# Fitting a nanobody to a helical patch on ribosomal protein uL22

A protein surface that mixes oily and polar side chains poses a problem of fit: a binder must cover the hydrophobic groups without crowding their neighbors or stranding polar atoms away from water. The target here was the large ribosomal subunit protein uL22 from Desulfatibacillum aliphaticivorans, and the binder was a nanobody (VHH). All structures and changes in binding described here were computed, not measured.

Target sequence: MQVKATAKYMRVSPQKVRKVADAVKGKPVEAGLNVLQFMPQKSAAMIAKVIRSAVANAEVGGVDVDDLVIKGVIADQGPTLKRFRARAQGRGARILKRTSHITVVLEQ

Starting nanobody: QLQLVESGGGLVQAGGSLRLSCTASGSTYAEGWFRQGPGKEREFVAVIIVSDGSTYYVDSVKGRFTISRDNAKNTLYLQMNSLKSEDTAVYYCAAIHVSDPLRKYWGKGTRVTVSS

Predicted structure:
Amino acid sequence: MQVKATAKYMRVSPQKVRKVADAVKGKPVEAGLNVLQFMPQKSAAMIAKVIRSAVANAEVGGVDVDDLVIKGVIADQGPTLKRFRARAQGRGARILKRTSHITVVLEQ
Amino acid sequence: QLQLVESGGGLVQAGGSLRLSCTASGSTYAEGWFRQGPGKEREFVAVIIVSDGSTYYVDSVKGRFTISRDNAKNTLYLQMNSLKSEDTAVYYCAAIHVSDPLRKYWGKGTRVTVSS
Repeated sequence: MQVKATAKYMRVSPQKVRKVADAVKGKPVEAGLNVLQFMPQKSAAMIAKVIRSAVANAEVGGVDVDDLVIKGVIADQGPTLKRFRARAQGRGARILKRTSHITVVLEQ
Repeated sequence: QLQLVESGGGLVQAGGSLRLSCTASGSTYAEGWFRQGPGKEREFVAVIIVSDGSTYYVDSVKGRFTISRDNAKNTLYLQMNSLKSEDTAVYYCAAIHVSDPLRKYWGKGTRVTVSS
């Protein structure tokens, strides 16, 4: 039985999410959350929040959190935001800001 | 409340070794080391998960540093080998208490200076 949650339009690149996701894949939910609490990266806090949402979804369905394992953390590329940042000398630069959709899959 | 007491810091030559210790006053889910170099923000170094012994390291210390625990003494260790000048920092022990799993508890830090 799988339960999931998705957070869309997160202001973090998919590559940064995937690096942190490897630290928690395959772990029980409590252990994964504890590891993420030690990590200072913005993506670790984001993934922890999505995990807690997935746990809430599982609890609504009557699943005990102690039975849940983090099956995966999936980072999909979201829209790339195009920002113009002016520098002196009349030549502006376009700055690309990548976003991610983060999906956590929990499995009983 | 959880108390963490670090020891083992000091001055060491580049290429040398040092072992840090941290004694915890209670039971923990996870224990780890962070460091703060001059003018830098505190950064993660290593963590051990108490339930299964899993460890994770920042890339810059992999192969040189080893985190471990003595469960009987409730003591966390960081064995630091092949030390480099960039390892100079105040090293902090951190832990997650079983009774308060949403809070990290911190030690006061122990200074490590690596000279060339």

Residues are numbered sequentially along each chain, not by an antibody scheme. Each trial was compared with the current lead, the best design up to that point. The first lead was the starting nanobody, which had no reliable placement on the target.

## Trial 1: I49V and A95P

Together, I49V and A95P were predicted to weaken binding. The first swap shortened a branched side chain at the start of the binder's CDR2 loop. The second put proline at the base of CDR3, where removing a backbone NH may have disturbed the strand. Neither design docked convincingly, so contacts could not explain the result, and both swaps were dropped.

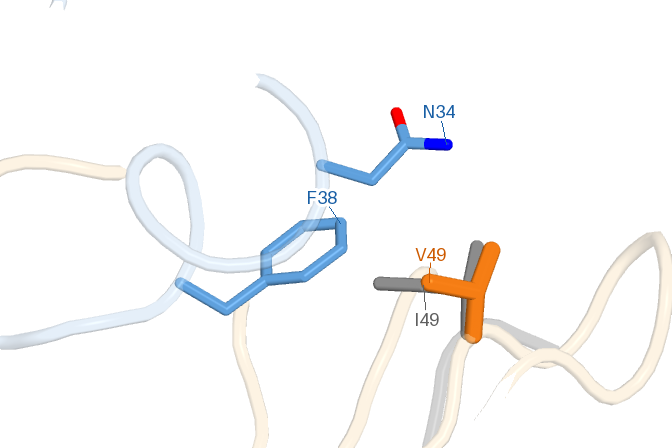
I49V near target Asn34 and Phe38, with the old binder overlaid on the new pose, the old side chain gray, the new one orange and target residues blue. Only one of the repeated predictions is pictured each time, with dashes for its possible hydrogen bonds; the text counts only contacts that most of the models share.

## Trial 2: V47W and S54A

Predicted affinity fell with V47W and S54A. A bulky indole replaced the binder's compact Val47 just before CDR2, while Ser54 within that loop lost its hydroxyl. Crowding by tryptophan was one possible cause, but there was no dependable complex in which to check it. The starting design remained the current lead.

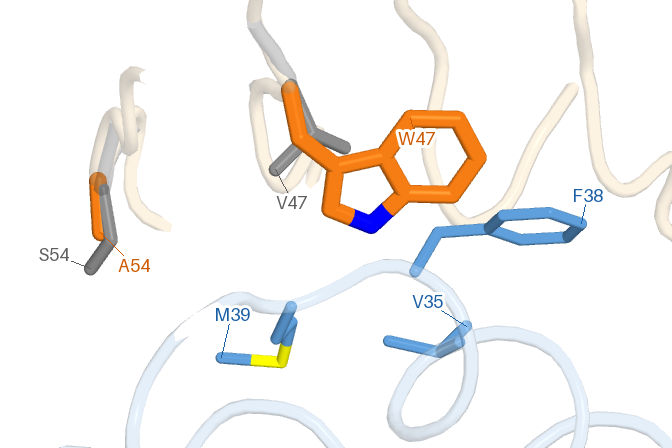
V47W and S54A with target Val35, Phe38 and Met39, the old binder superimposed on the new pose.

## Trial 3: L102Q and K104E

The variant carrying L102Q and K104E was inferior by the score. Both swaps lay in the binder's CDR3, one exchanging a hydrocarbon side chain for an amide and the other reversing a positive charge. The placement stayed uncertain, leaving no contacts to account for the decline, and neither swap was kept.

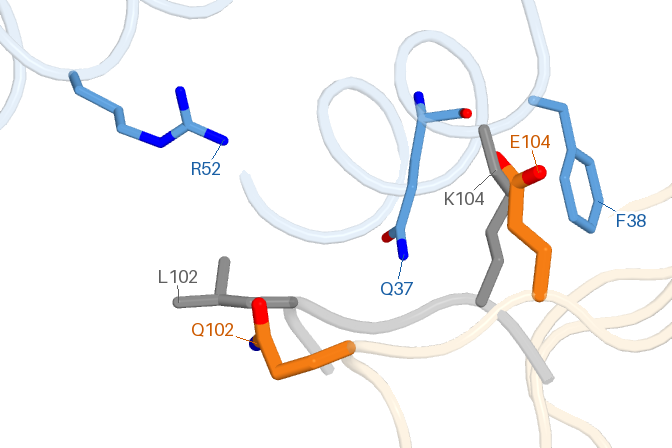
K104E and L102Q with target Gln37, Phe38 and Arg52.

## Trial 4: G32L and S54Q

With G32L and S54Q, the modelled interaction got weaker. The binder's Gly32, in the strand after CDR1, gained a sizable side chain, and Ser54 became longer while staying polar. Leucine may have been hard to accommodate, although without a trustworthy pose this was conjecture. The current lead was unchanged.

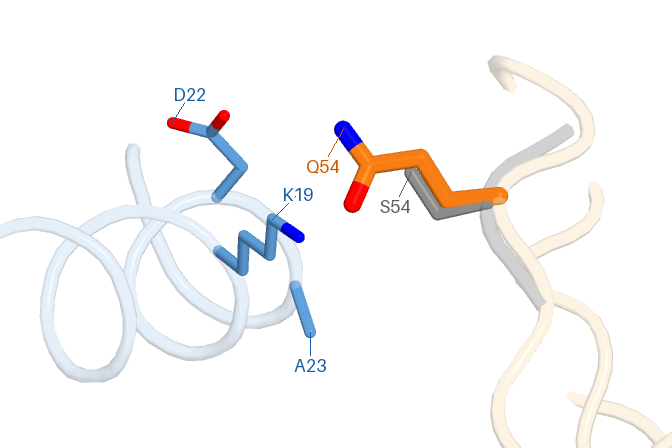
S54Q with target Lys19, Asp22 and Ala23, the old binder laid over the new pose.

## Trial 5: Y29A and Y56V

Replacing two tyrosines, through Y29A and Y56V, was predicted to strengthen binding. The nanobody now adopted a credible pose. Its Val56, just beyond CDR2, rested against target Ala23 and Val35, while its Ala29 in CDR1 only grazed target Asn34.

Valine was a reasonable match for those two small hydrophobic helix residues, and removing the aromatic rings may have allowed a closer approach. Because the swaps came together, neither could take the credit alone. Both were carried forward.

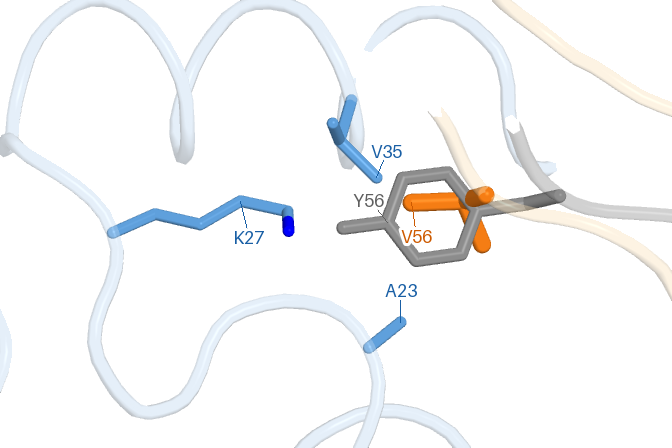
Y56V with target Ala23, Lys27 and Val35.

## Trial 6: A29V and I96L

Predicted affinity rose with A29V and I96L. Binder Val29, like the alanine before it, made only marginal contact with target Asn34. In CDR3, Ile96 had lain against target Gln37 and Phe38, and Leu96 kept both partners while also reaching Asn34. A contact between binder Ala94 and target Phe38 was lost.

Leucine branches farther from the backbone than isoleucine, which may have suited the helix surface, though its effect was not isolated. The double variant became the current lead.

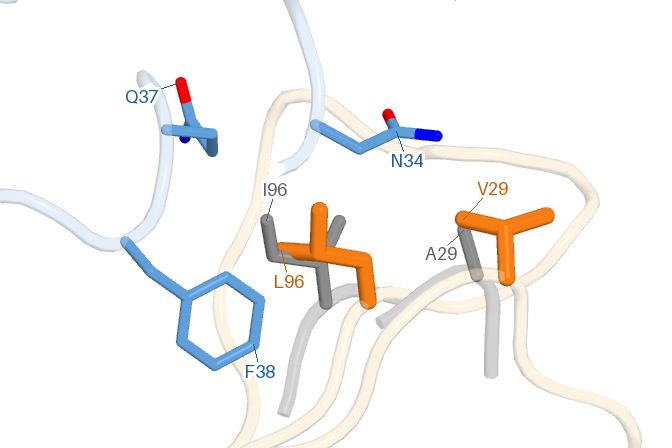
I96L and A29V with target Asn34, Gln37 and Phe38.

## Trial 7: D52A and L96M

D52A and L96M left predicted binding about the same. In CDR2, binder Asp52 had brushed target Pro28 and Ala31, whereas alanine brushed only Ala31. Met96 covered the same three target residues as leucine, consistent with their similar size and hydrophobicity.

Elsewhere, binder Phe34 met target Pro40, binder Ala94 regained target Phe38, and binder Lys104 formed a hydrogen bond to the backbone of that phenylalanine. These additions brought no clear benefit, and the swaps were not retained.

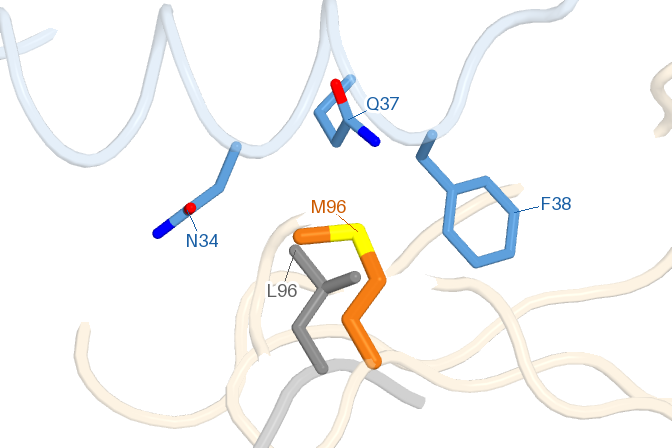
L96M with target Asn34, Gln37 and Phe38.

## Trial 8: L102D

The modelled interaction was essentially unchanged by L102D. Binder residue 102 made a backbone hydrogen bond to target Gln37 both before and after the swap. A main-chain bond does not require a particular side chain, which probably explained why a charged residue could stand in for an oily one. The current lead kept Leu102.

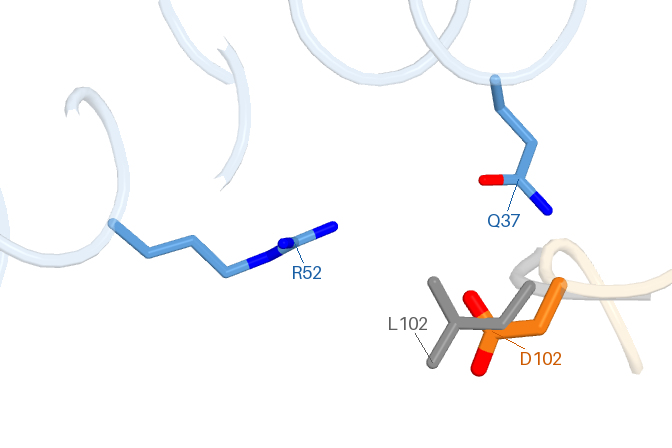
L102D with target Gln37 and Arg52.

## Trial 9: A30M and V56D

Predicted affinity fell sharply with A30M and V56D. Binder Ala30 had sat against target Phe38, and binder Val56 against target Ala23 and Val35, but the variant could no longer be placed reliably. Methionine may have overfilled the space beside the aromatic ring, and aspartate would have been costly to bury on a hydrophobic patch. Either or both could have been responsible, and both were discarded.

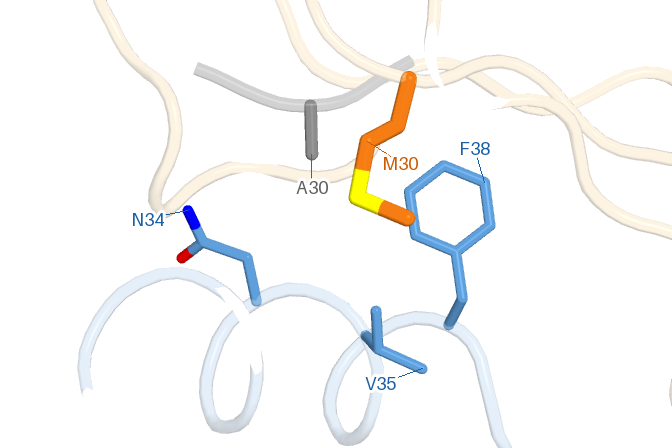
A30M with target Asn34, Val35 and Phe38.

## Trial 10: L102S

By the score, L102S was about level with the current lead. The backbone hydrogen bond to target Gln37 survived again. Binder Val47 gained contact with target Val35, while binder Phe44 lost its contacts with target Phe38 and Pro40. Since leucine, aspartate and serine performed alike, the side chain at position 102 appeared to matter little. The swap was not adopted.

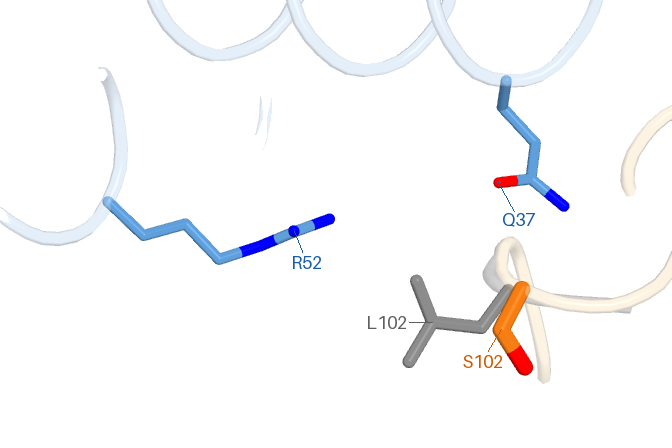
L102S with target Gln37 and Arg52.

## Trial 11: L96W and K104L

The pair L96W and K104L was predicted to weaken binding greatly. Binder Leu96 had fitted against target Asn34, Gln37 and Phe38, while binder Lys104 had lain along Phe38 and hydrogen-bonded to the backbone of Gln37. No dependable pose remained after the swaps.

Tryptophan was plausibly too large for the space, and leucine lacked the amino group with which lysine donates hydrogen bonds. The trial could not separate these effects, and the current lead stood.

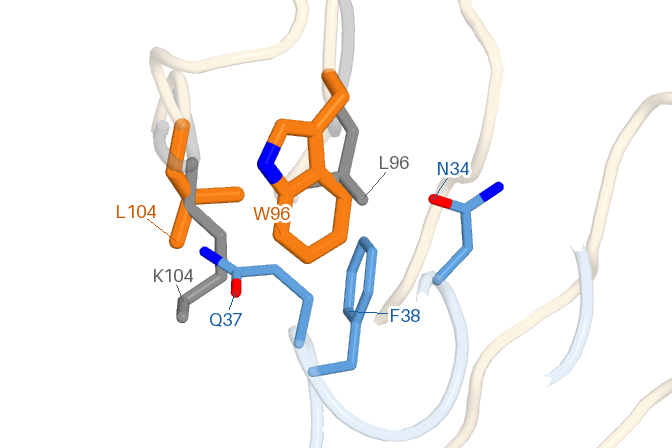
L96W and K104L with target Asn34, Gln37 and Phe38, the variant overlaid on the earlier design's pose.

## Trial 12: A95V

Predicted affinity held roughly steady with A95V. Alanine and valine at this binder position both merely skimmed target Phe38, suggesting that two extra methyl groups were tolerated but covered little additional target surface. Ala95 was retained.

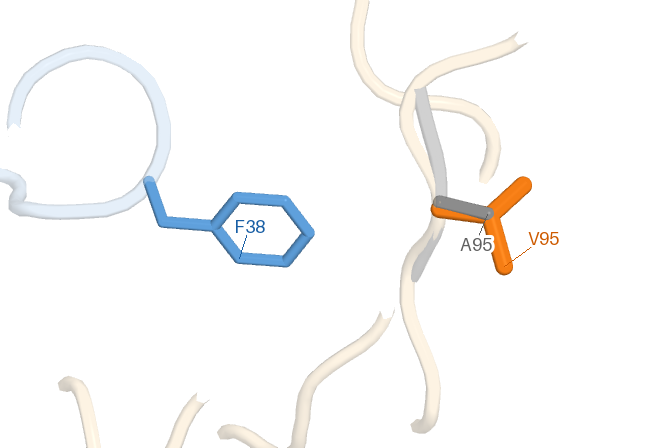
A95V with target Phe38.

## Trial 13: V29Y and A95Y

Introducing V29Y and A95Y made the modelled interaction much weaker. Binder Val29 and Ala95 had only lightly touched target Asn34 and Phe38, respectively, yet with two tyrosines the pose became unreliable. A light contact thus did not guarantee room for a ring. Every design with Tyr29 had lacked a convincing placement, which cast suspicion on that residue without clearing Tyr95. Neither swap was kept.

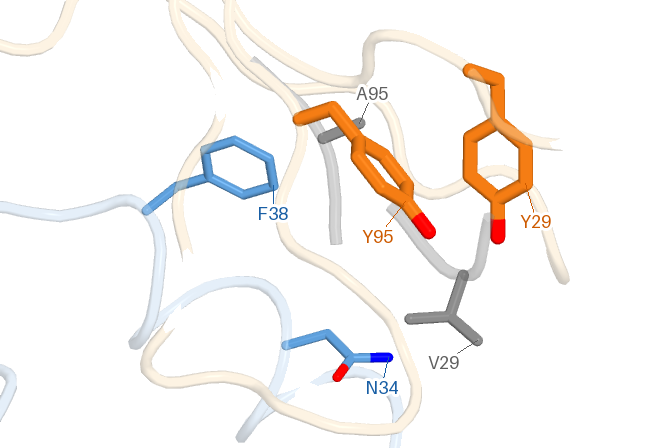
A95Y and V29Y with target Asn34 and Phe38.

## Trial 14: L96Y

On its own, L96Y was inferior by the score. The packing of binder Leu96 against target Asn34, Gln37 and Phe38 gave way to an uncertain placement. Isoleucine, leucine and methionine had all supported a defined pose, whereas neither variant with an aromatic residue here did. The site therefore seemed to favor a medium-sized aliphatic chain, and leucine stayed.

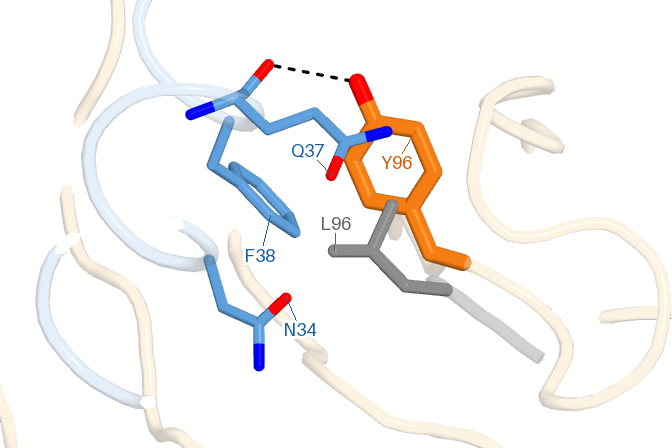
L96Y with target Asn34, Gln37 and Phe38.

## Trial 15: E31M and V56Y

E31M with V56Y was predicted to weaken binding. Binder residue 31 stayed at the fringe of target Phe38, and binder Tyr56 contacted target Ala23 and Val35 just as valine had. The contacts did not explain the decline. They did show that Tyr56 was compatible with a defined pose, even if its larger ring may have fitted less well. Both swaps were set aside.

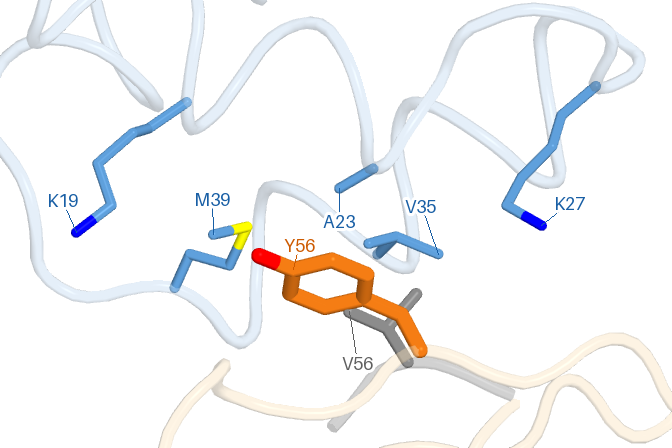
V56Y with target Lys19, Ala23, Lys27, Val35 and Met39.

## Trial 16: I49A

Predicted affinity rose greatly with I49A. Binder Ile49 had pressed on target Ala31, Asn34 and Val35, and alanine kept only Ala31. Other residues gained, however: binder Val29 and Ala30 now packed against target Asn34, and binder Val47 against target Val35.

The likely explanation was that isoleucine had acted as a spacer, touching several residues while holding its neighbors off the helix. Trimming it apparently let a broader surface settle into place. This variant became the current lead.

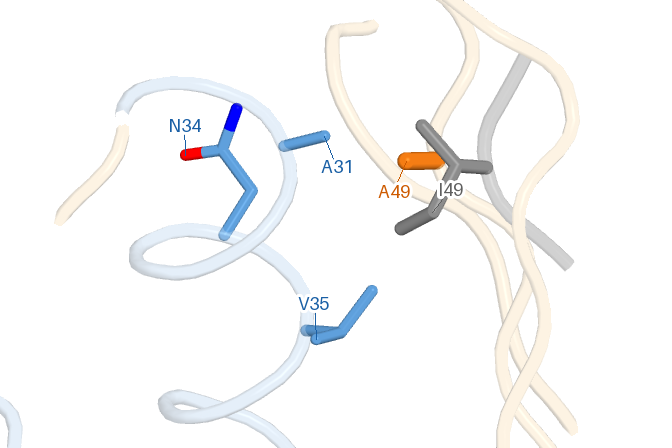
I49A with target Ala31, Asn34 and Val35.

## Trial 17: A49V

The modelled interaction got weaker with A49V. Valine still met target Ala31, but binder Val29 and Ala30 lost their packing against target Asn34, and binder Asp52 lost its packing against target Pro28. This partial reversal supported the spacer interpretation, since both branched residues tried at position 49 fared worse than alanine. Ala49 was kept.

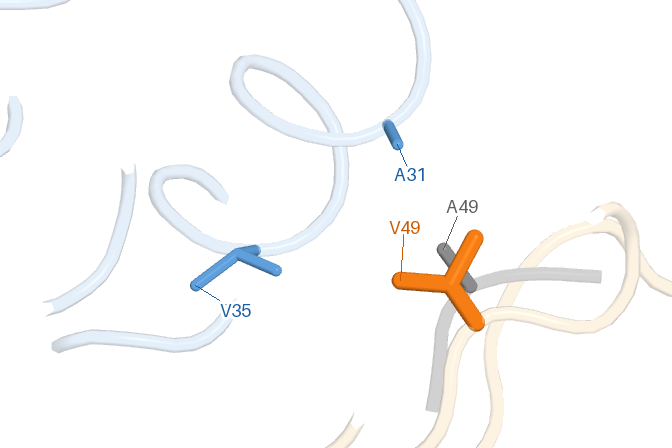
A49V with target Ala31 and Val35.

## The resulting design and the target's preferences

The best design overall came from trial 16 and differed from the start by Y29V, I49A, Y56V and I96L. It was far superior to the start by the score, although its interface was predicted with only moderate confidence.

Final nanobody: QLQLVESGGGLVQAGGSLRLSCTASGSTVAEGWFRQGPGKEREFVAVIAVSDGSTVYVDSVKGRFTISRDNAKNTLYLQMNSLKSEDTAVYYCAALHVSDPLRKYWGKGTRVTVSS

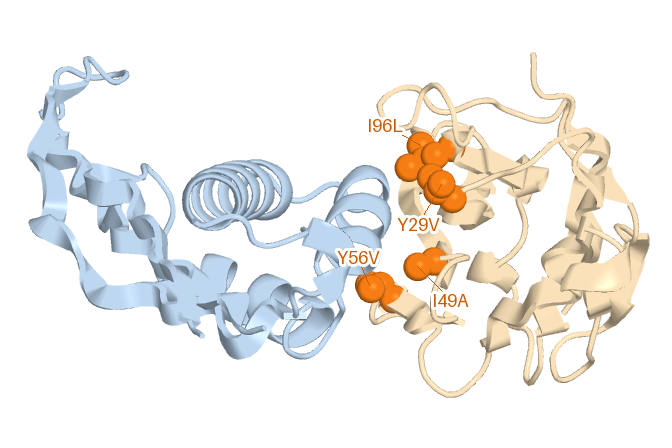
The whole final complex, with the target pale blue, the binder pale orange and the side chains that differ from the start as orange spheres.

The modelled interface centered on target Phe38, which was surrounded by binder Ala30, Phe34, Phe44, Val47, Leu96 and Lys104. Binder Val29, Ala30 and Leu96 covered target Asn34, while binder Val56 lay on target Ala23, Val35 and Met39. At the edges, binder Ser54, Asp52 and Phe44 met the target's loop residues Lys27, Pro28 and Pro40, respectively.

The predictions favored a binder face of compact hydrophobic side chains: alanine at 49, leucine or perhaps methionine at 96 and, on the evidence of paired swaps, small residues at 29 and 30 and valine at 47 and 56. They were also consistent with keeping Lys104 for its hydrogen bond to the backbone of target Gln37, while binder position 102 accepted oily, polar and acidic residues alike. They disfavored branched side chains at 49 and an aromatic ring at 96 and, less certainly, bulk at 29 or 30 and a negative charge at 56.